# Nanobody design against a bacterial polyketide cyclase/dehydrase

Target, polyketide cyclase/dehydrase: MTKVSVSASMPVRPDQAWATASDLSRFGEWLALHEGWRGDVPSEIKTGTVLTSVISVKGLRNRITWSVTSYDPPNGMTLSGEGKAGVKALLELKLRPDGDGAKGELDVEFTGPGMFGPISAAVGRTLKGDLHKSLEKLAQLVD

Starting nanobody (numbered sequentially, not by an antibody scheme): QVQLVESGGGLVQPGRSLRLSCAASGYSTPIYYMAWYRQAPGKQRELVASILSEGITGYADSVKGRFTISRDNGKNTVYLQMNSLKPEDTAVYYCNVDWQDYWGQGTQVTVSS

Predicted structure:
């Protein structure tokens, strides 16, 4: 299993950051692992919403079917995903108040065959870099 | 279409060596992850070894120190050098790339006196 957590400061309050961060149509503007949605994307998200996307890490692409397992605006959401060849993913976005702004946290887990030891560590380093840049882009978008 | 062609299997005595190859074709982008699996009769397919494009490897405990995975990125080919073979290594060996659900015919390895 590979598990990565990153955080960054946001220049706006959680409710303002949430309007951008939770907009599925805008994921491609900031979330580096997101290649695009497949099929219909609903206008409203709730717990139990099912979505399909293609994700990419270091050019490795996989089609993931997501289920929204938690939806708590403006504080966060959790997506649980299943992909090809036994790949599973968990994506959690959290926003909390931090002075006049917010603190954003993005947690990602991957599981799958061969995801152990040095392999997991190497994938984790690449993923951490991509997620950190993603939160930096999100902070710019909401500013 | 993606194709995986395993080769190099055979019948050998315990303690001997074999070198497996797997050529991957039909990919339009570089392959990041390559792996060897094996399946013995009546058992589930199990991971044996894996390798990333930058050369980082992982091994199942049962093969550590005996098997070596390697790859040729220019040829999209992964290899498995299997030394000190044991009867329990008897299986059909398959390769896999990028955690995709594509499999070839495999190559039979039989270790028997």
């Amino acid at each position: 299993m590979t598990k990565v957590s990153v955080s960054a400061s946001m220049p706006v309050r959680p409710d303002q950051a949430w309007a951008t961060a939770s907009d599925l149509s805008r994921f491609g503007e900031w979330l580096a692992l997101h290649e695009g949605w497949r099929g219909d994307v609903p206008s409203e998200i709730k717990t139990g919403t099912v979505l399909t996307s293609v994700i990419s890490v270091k050019g490795l692409r996989n089609r993931i079917t997501w289920s929204v397992t938690s939806y708590d605006p403006p504080n966060g959401m959790t997506l649980s995903g299943e992909g090809k060849a036994g790949v599973k993913a968990l994506l959690e976005l959290k926003l909390r108040p931090d002075g006049d702004g917010a603190k954003g946290e993005l947690d990602v887990e991957f599981t799958g065959p061969g995801m152990f030891g040095p392999i997991s560590a190497a994938v984790g380093r690449t993923l951490k870099g991509d997620l950190h840049k993603s939160l930096e882009k999100l902070a710019q978008l909401v500013d | 279409q993606v194709q995986l062609v395993e080769s190099g299997g055979g019948l050998v005595q315990p303690g001997r060596s074999l070198r497996l190859s797997c050529a991957a074709s039909g990919y339009s982008t570089p392959i990041y992850y390559m792996a060897w699996y094996r399946q013995a009769p009546g058992k589930q397919r199990e991971l044996v070894a894996s390798i990333l494009s930058e050369g980082i490897t992982g091994y199942a405990d049962s093969v550590k120190g005996r098997f070596t995975i390697s790859r040729d990125n220019g040829k999209n080919t992964v290899y498995l050098q299997m030394n000190s073979l044991k009867p329990e290594d008897t299986a059909v060996y398959y390769c896999n790339v990028d955690w995709q659900d594509y499999w070839g015919q495999g190559t039979q390895v039989t270790v028997s006196s």

All structures and binding outcomes here were predicted by a model, and none was measured in an assay.

## 1. Thr57Ile and Asp98Glu

With Thr57Ile in CDR2 and Asp98Glu in CDR3, predicted binding was essentially unchanged. Ile57 only grazed target Pro118 and Ile119, as threonine had, and the longer Glu98 rested against target Leu60 just as aspartate did. The starting design was kept.

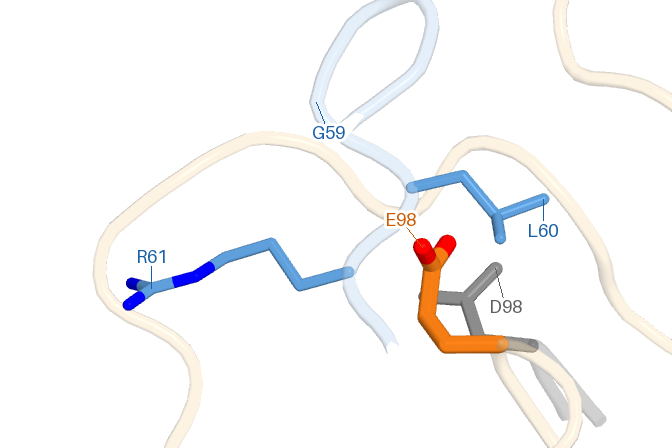
Asp98Glu near target Gly59, Leu60 and Arg61, with the old side chain in gray, the new one in orange and target residues in blue. Each close-up shows one of several predicted models, with close polar atoms joined by dashes; the text counts only contacts that most of the models share.

## 2. Asp98Ile

Asp98Ile gave a predicted loss. Isoleucine still touched target Leu60, a seemingly good hydrophobic match, but its neighbors changed partners. Binder Tyr33 moved its hydrogen bond from the backbone of target Pro113 to that of Gly114, and binder Gln100 lost its bond to the target Arg61 backbone. New contacts from binder Tyr32 and Tyr33 to target Val123 and Ile119, respectively, apparently did not compensate.

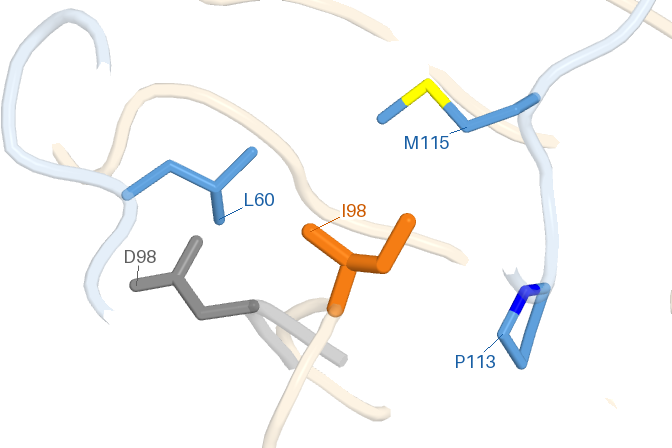
Asp98Ile with target Leu60, Pro113 and Met115.

## 3. Gly58Asn and Asp98Glu

The mutant combining Gly58Asn and Asp98Glu scored above the starting design and became the best design so far. In CDR2, Gly58 had hardly reached target Ile119. Asn58 hydrogen-bonded to the backbone of target Gly114 and Phe116 and lay against Phe116 and Ile119. Binder Tyr33 and Leu47 also gained contacts, with target Ile119 and Gly114 respectively, while Glu98 stayed on target Leu60.

An amide can both donate and accept hydrogen bonds, which suits an exposed loop backbone. Asn58 was the likelier source of the gain, since Glu98 had made no evident difference in mutant 1, though neither was tested alone.

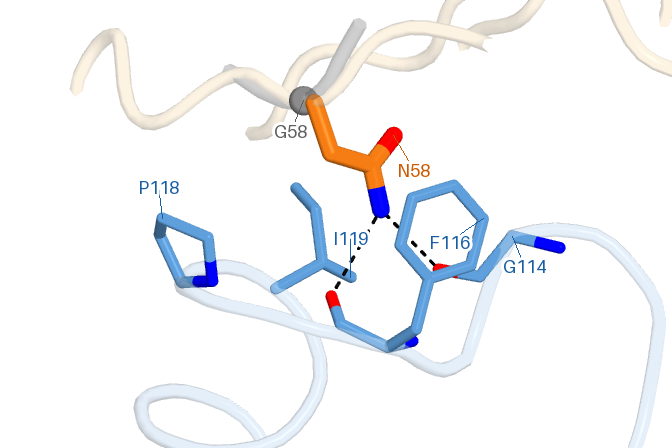
Gly58Asn with target Gly114, Phe116, Pro118 and Ile119.

## 4. Tyr33Gly and Asn58Asp

Together, Tyr33Gly and Asn58Asp caused a large predicted loss, and the model could not place the binder reliably. Glycine removed the CDR1 ring that had met target Ile119. Aspartate resembles asparagine in shape, but it is charged and its side chain cannot donate a hydrogen bond to a backbone carbonyl. Either replacement could have been responsible.

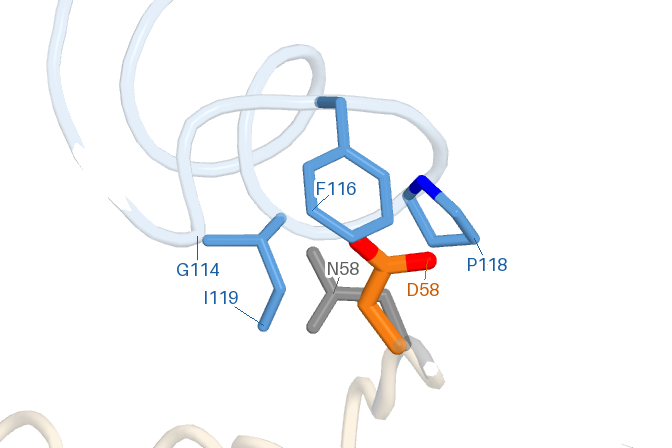
Asn58Asp, overlaid on the earlier pose, with target Gly114, Phe116, Pro118 and Ile119.

## 5. Ile56Met

Predicted binding was reduced by Ile56Met in CDR2. Isoleucine had covered both Pro118 and Ile119 on the target helix, whereas methionine kept only Pro118. Binder Leu47 also lost touch with target Gly114. A compact, branched side chain probably fitted this patch better than a long, flexible one.

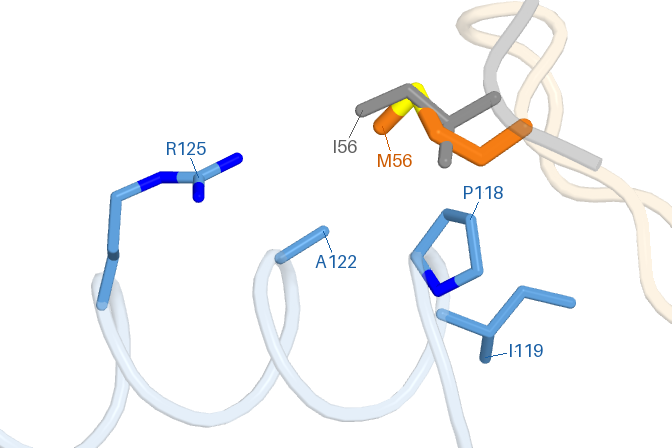
Ile56Met with target Pro118, Ile119, Ala122 and Arg125.

## 6. Thr57Ser

Thr57Ser scored about level with the best design so far and was not carried forward. Both side chains only skimmed target Pro118 and Ile119, suggesting that the position mattered little. The contact between binder Leu47 and target Gly114 disappeared here too, so its loss alone was unlikely to explain mutant 5.

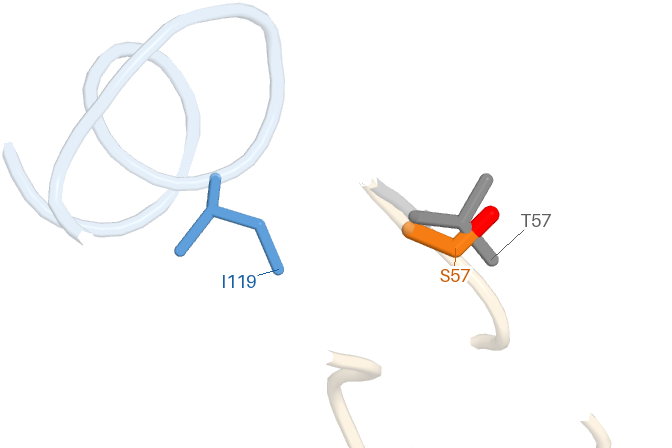
Thr57Ser beside target Ile119.

## 7. Tyr32Asp and Ile51Leu

Pairing Tyr32Asp in CDR1 with Ile51Leu in CDR2 was computed to be highly unfavorable. No dependable complex emerged. Tyr32 had lain against target Lys58 and Leu60, and a short carboxylate offers little nonpolar surface in its place. Ile51 had scarcely touched target Ile119, although leucine might have altered the support for CDR2. The two effects could not be separated.

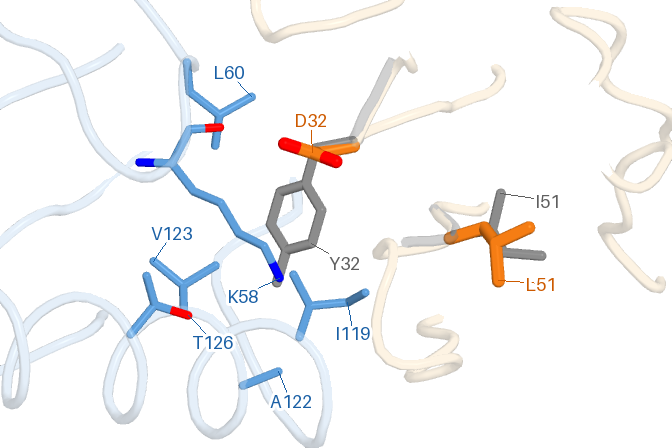
Tyr32Asp and Ile51Leu, overlaid on the earlier pose, with target Lys58, Leu60, Ile119, Ala122, Val123 and Thr126.

## 8. Tyr32Asp and Leu52Lys

The mutant carrying Tyr32Asp and Leu52Lys was expected to be a much weaker binder, and its placement was uncertain. Besides removing the ring next to target Lys58 and Leu60, it put a charge where CDR2 Leu52 had met target Ile119. Burying charges against nonpolar side chains is costly, which may have applied at either position.

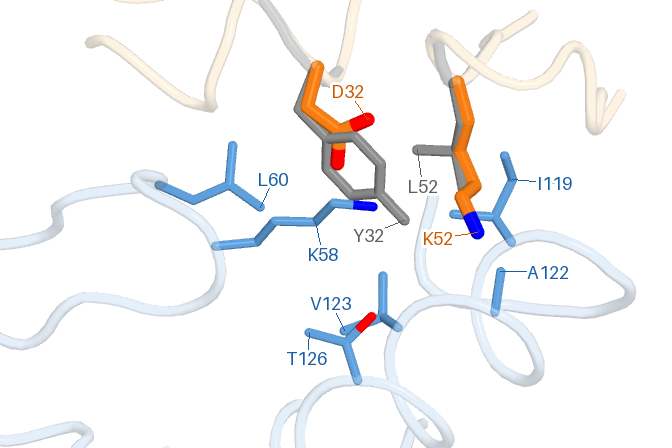
Tyr32Asp and Leu52Lys, overlaid on the earlier pose, with target Lys58, Leu60, Ile119, Ala122, Val123 and Thr126.

## 9. Tyr32Phe and Leu52Arg

Tyr32Phe with Leu52Arg scored far below the best design so far, leaving no trustworthy pose. Phenylalanine preserved the ring that had touched target Lys58 and Leu60, lacking only the hydroxyl. Suspicion therefore fell mainly on the bulky, charged Arg52 in place of the leucine facing target Ile119, though it was not isolated.

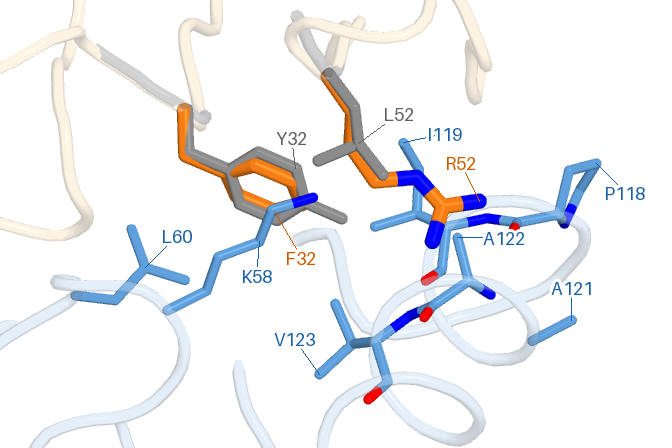
Tyr32Phe and Leu52Arg, overlaid on the earlier pose, with target Lys58, Leu60, Pro118, Ile119, Ala121, Ala122 and Val123.

## 10. Ser50Gly and Asn58Gly

Two CDR2 replacements, Ser50Gly and Asn58Gly, reduced predicted binding. Ser50 had made only faint contact with target Gly114 and Ile119. Reverting position 58 removed much more: the hydrogen bonds to the target Gly114 and Phe116 backbone and the close fit against Phe116 and Ile119. This supported the case for Asn58, although Gly50 may have contributed to the loss.

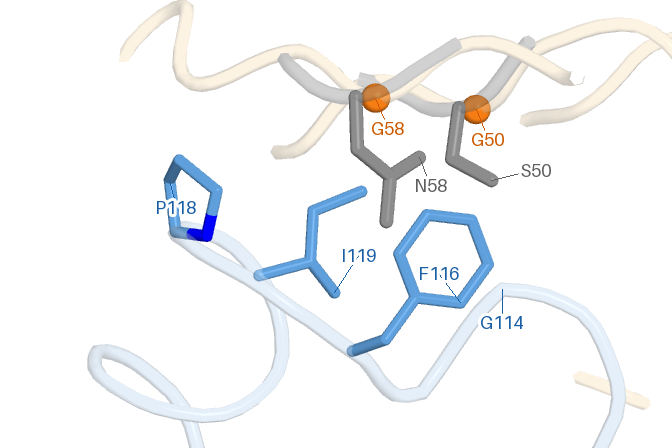
Asn58Gly and Ser50Gly with target Gly114, Phe116, Pro118 and Ile119.

## 11. Gln100His

Gln100His in CDR3 left predicted binding about the same and was not kept. Glutamine had hydrogen-bonded to the target Arg61 backbone, while histidine found no lasting partner. Binder Trp99 lost a backbone hydrogen bond to target Asn62 but gained contact with target Ala85 and Pro113, and binder Leu47 left target Gly114. These changes may have offset one another.

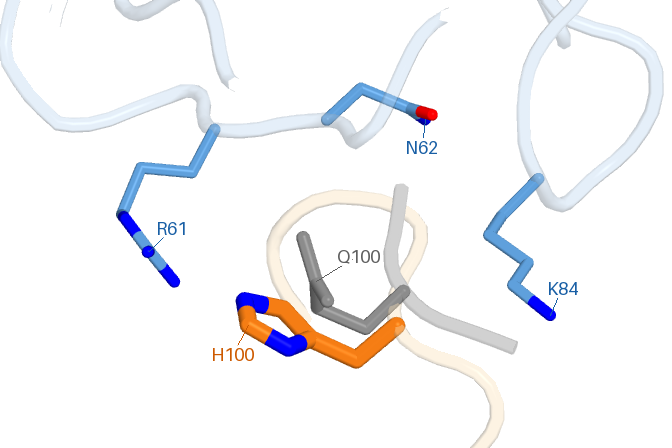
Gln100His with target Arg61, Asn62 and Lys84.

## 12. Asp101Lys

A large predicted loss followed Asp101Lys in CDR3. Aspartate had sat against target Lys84, whereas the new lysine ended up near target Arg61, a like charge. Binder Tyr32, Tyr33 and Tyr37 lost their respective contacts with target Leu60, Ile119 and Pro113. Binder Trp99 now reached target Ile119 and Val123, and binder Gln100 reached Pro113. Reversing the charge near this basic patch plausibly drove the rearrangement.

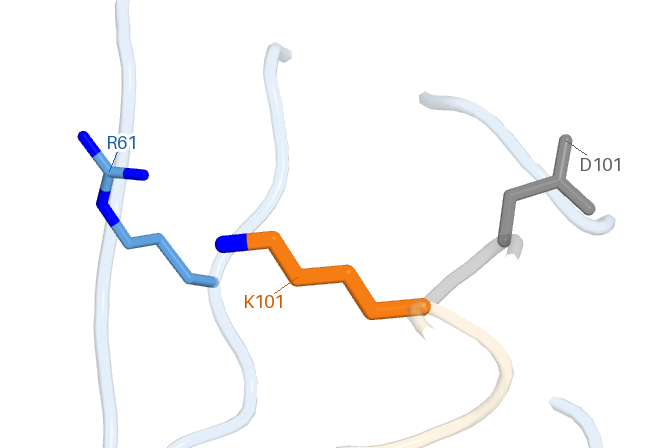
Asp101Lys near target Arg61, with the earlier binder overlaid on the new pose.

## 13. Tyr32Lys

Tyr32Lys improved predicted binding, and this mutant became the best design so far. Tyrosine had touched target Lys58 and Leu60, while lysine retained only Leu60, presumably through its aliphatic stem. Binder Tyr33, Leu47 and Glu98 also lost contacts with target Ile119, Gly114 and Leu60, respectively. The contacts did not explain the gain, but the result showed that position 32 needed no aromatic ring.

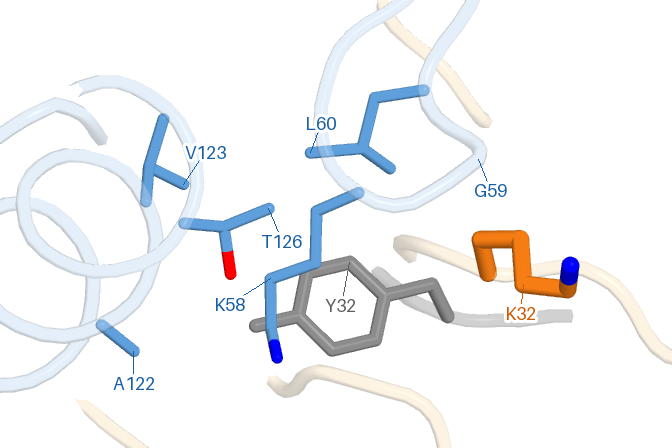
Tyr32Lys with target Lys58, Gly59, Leu60, Ala122, Val123 and Thr126.

## 14. Glu54Tyr and Glu98Gln

With Glu54Tyr and Glu98Gln, predicted binding fell sharply, and the model settled on no reliable arrangement. Glu54 in CDR2 had formed a salt bridge with target Lys58, which tyrosine cannot do. Glu98 no longer had a steady target partner, making the salt bridge the more obvious explanation. However, both replacements removed a negative charge, and both may have mattered.

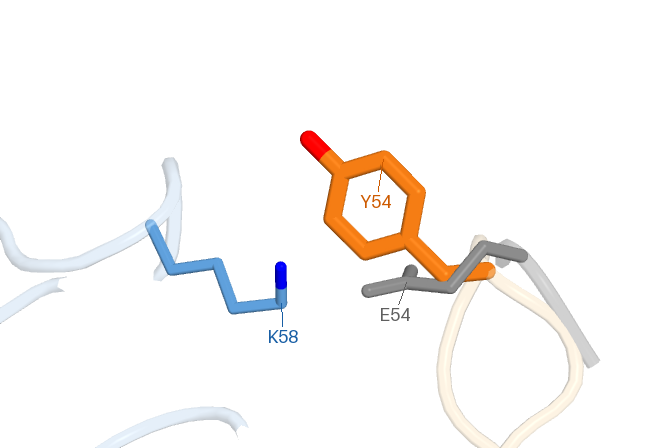
Glu54Tyr, overlaid on the earlier pose, beside target Lys58.

## 15. Tyr33Asp and Leu52Ile

The combination of Tyr33Asp and Leu52Ile scored far below the best design so far, with the binder's position unresolved. Tyr33 had hydrogen-bonded to the target Pro113 backbone, and aspartate lacks both its reach and its donor hydroxyl. Ile52 was the milder replacement, but its different branching could have disturbed the fit against target Ile119.

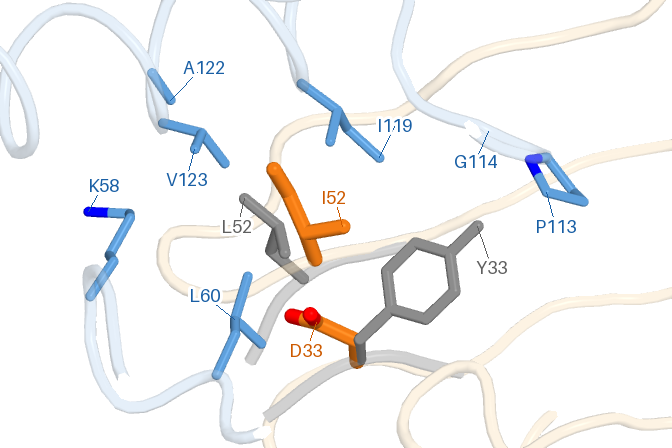
Leu52Ile and Tyr33Asp, overlaid on the earlier pose, with target Lys58, Leu60, Pro113, Gly114, Ile119, Ala122 and Val123.

## 16. Tyr33Arg

On its own, Tyr33Arg was computed to be strongly unfavorable and yielded no credible pose. Arginine is long and can donate hydrogen bonds, yet it did not stand in for the tyrosine bonded to the target Pro113 backbone. The site probably needed a rigid, uncharged ring as well, consistent with the mutants carrying Gly33 and Asp33.

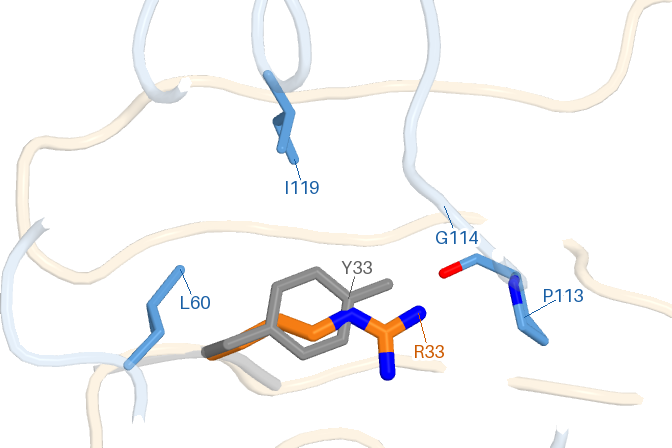
Tyr33Arg, overlaid on the earlier pose, with target Leu60, Pro113, Gly114 and Ile119.

## 17. Thr57Ile and Asp101Asn

Thr57Ile plus Asp101Asn produced a large predicted loss. Thr57 had lightly touched target Pro118 and Ile119, and Asp101 had just reached target Lys84 and Ala85. Neither new residue held a contact, the binder shifted, and its Trp99 came away from target Met115. Because Ile57 had been tolerated in mutant 1, the missing charge at 101 was the likelier cause, in line with mutant 12.

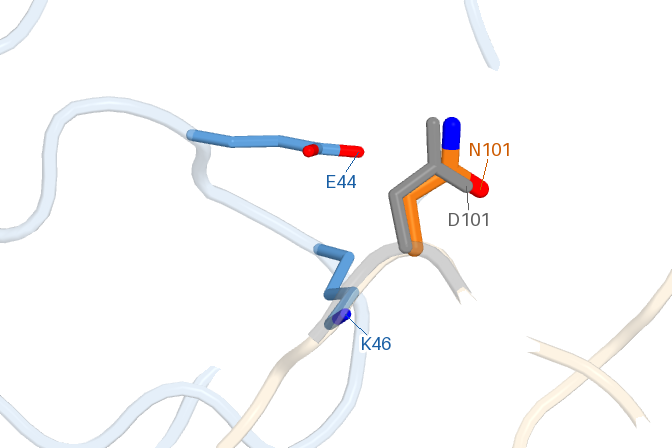
Asp101Asn with target Glu44 and Lys46, with the earlier binder overlaid on the new pose.

## 18. Leu52Tyr and Glu54Tyr

The mutant with Leu52Tyr and Glu54Tyr was expected to bind far more weakly, and it could not be positioned with confidence. One ring may have crowded the spot where Leu52 met target Ile119, while the other removed the acid paired with target Lys58. Their separate costs remained unknown.

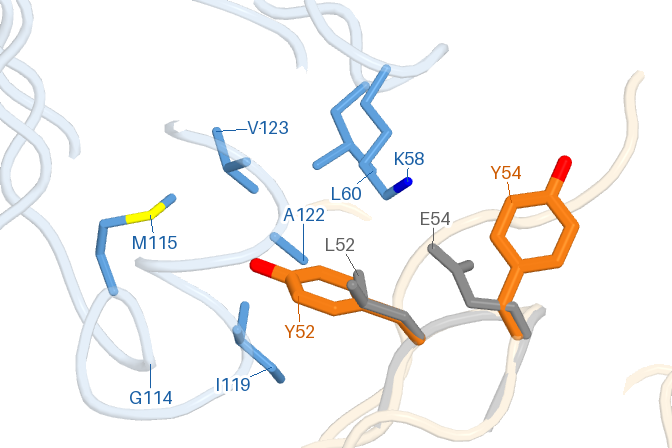
Leu52Tyr and Glu54Tyr, overlaid on the earlier pose, with target Lys58, Leu60, Gly114, Met115, Ile119, Ala122 and Val123.

## Final design

The best design overall was mutant 13, carrying Tyr32Lys, Gly58Asn and Asp98Glu. Its predicted binding was far better than that of the starting design, and its interface was modelled with confidence.

Final sequence: QVQLVESGGGLVQPGRSLRLSCAASGYSTPIKYMAWYRQAPGKQRELVASILSEGITNYADSVKGRFTISRDNGKNTVYLQMNSLKPEDTAVYYCNVEWQDYWGQGTQVTVSS

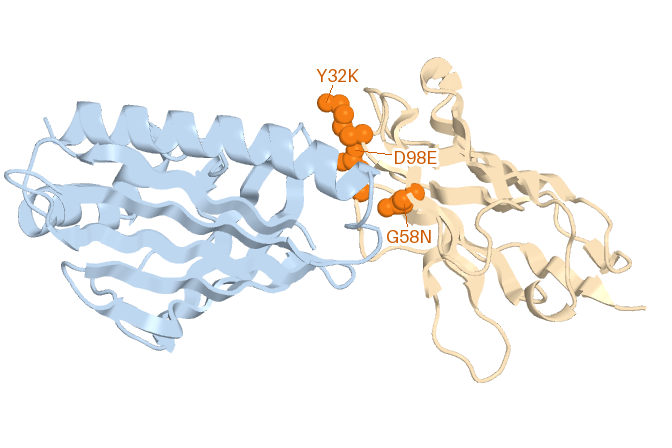
The final complex, with the target in pale blue, the binder in pale orange and the side chains that differ from the start as orange spheres.

## What the predictions favored

The predictions favored a binder that paired hydrogen bonds to the target's Pro113 to Phe116 loop with nonpolar cover around it. Binder Tyr33 and Trp99 bonded to the Pro113 backbone, and the small, neutral amide of Asn58 bonded to the backbone of Gly114 and Phe116. Trp99 also lay against target Leu60, Val87, Pro113 and Met115, while framework Tyr37 and Leu47 covered target Pro113 and Phe116. These three binder residues were never varied.

On the target helix, the preferred side chains were branched and aliphatic: binder Leu52 against Ile119, and Ile56 against Pro118 and Ile119. Acids were favored at binder position 54, opposite target Lys58, and at 101, near target Lys84. Lysine outperformed tyrosine at binder position 32 for unclear reasons, while modest changes at 57 and 100 were tolerated.

The predictions argued against replacing binder Tyr33, reversing the charge at 101, or using methionine at 56 or isoleucine at 98. Charged or bulky residues at 52, aspartate at 32 or 58, and loss of the acid at 54 also looked unfavorable, though these were seen only alongside other replacements.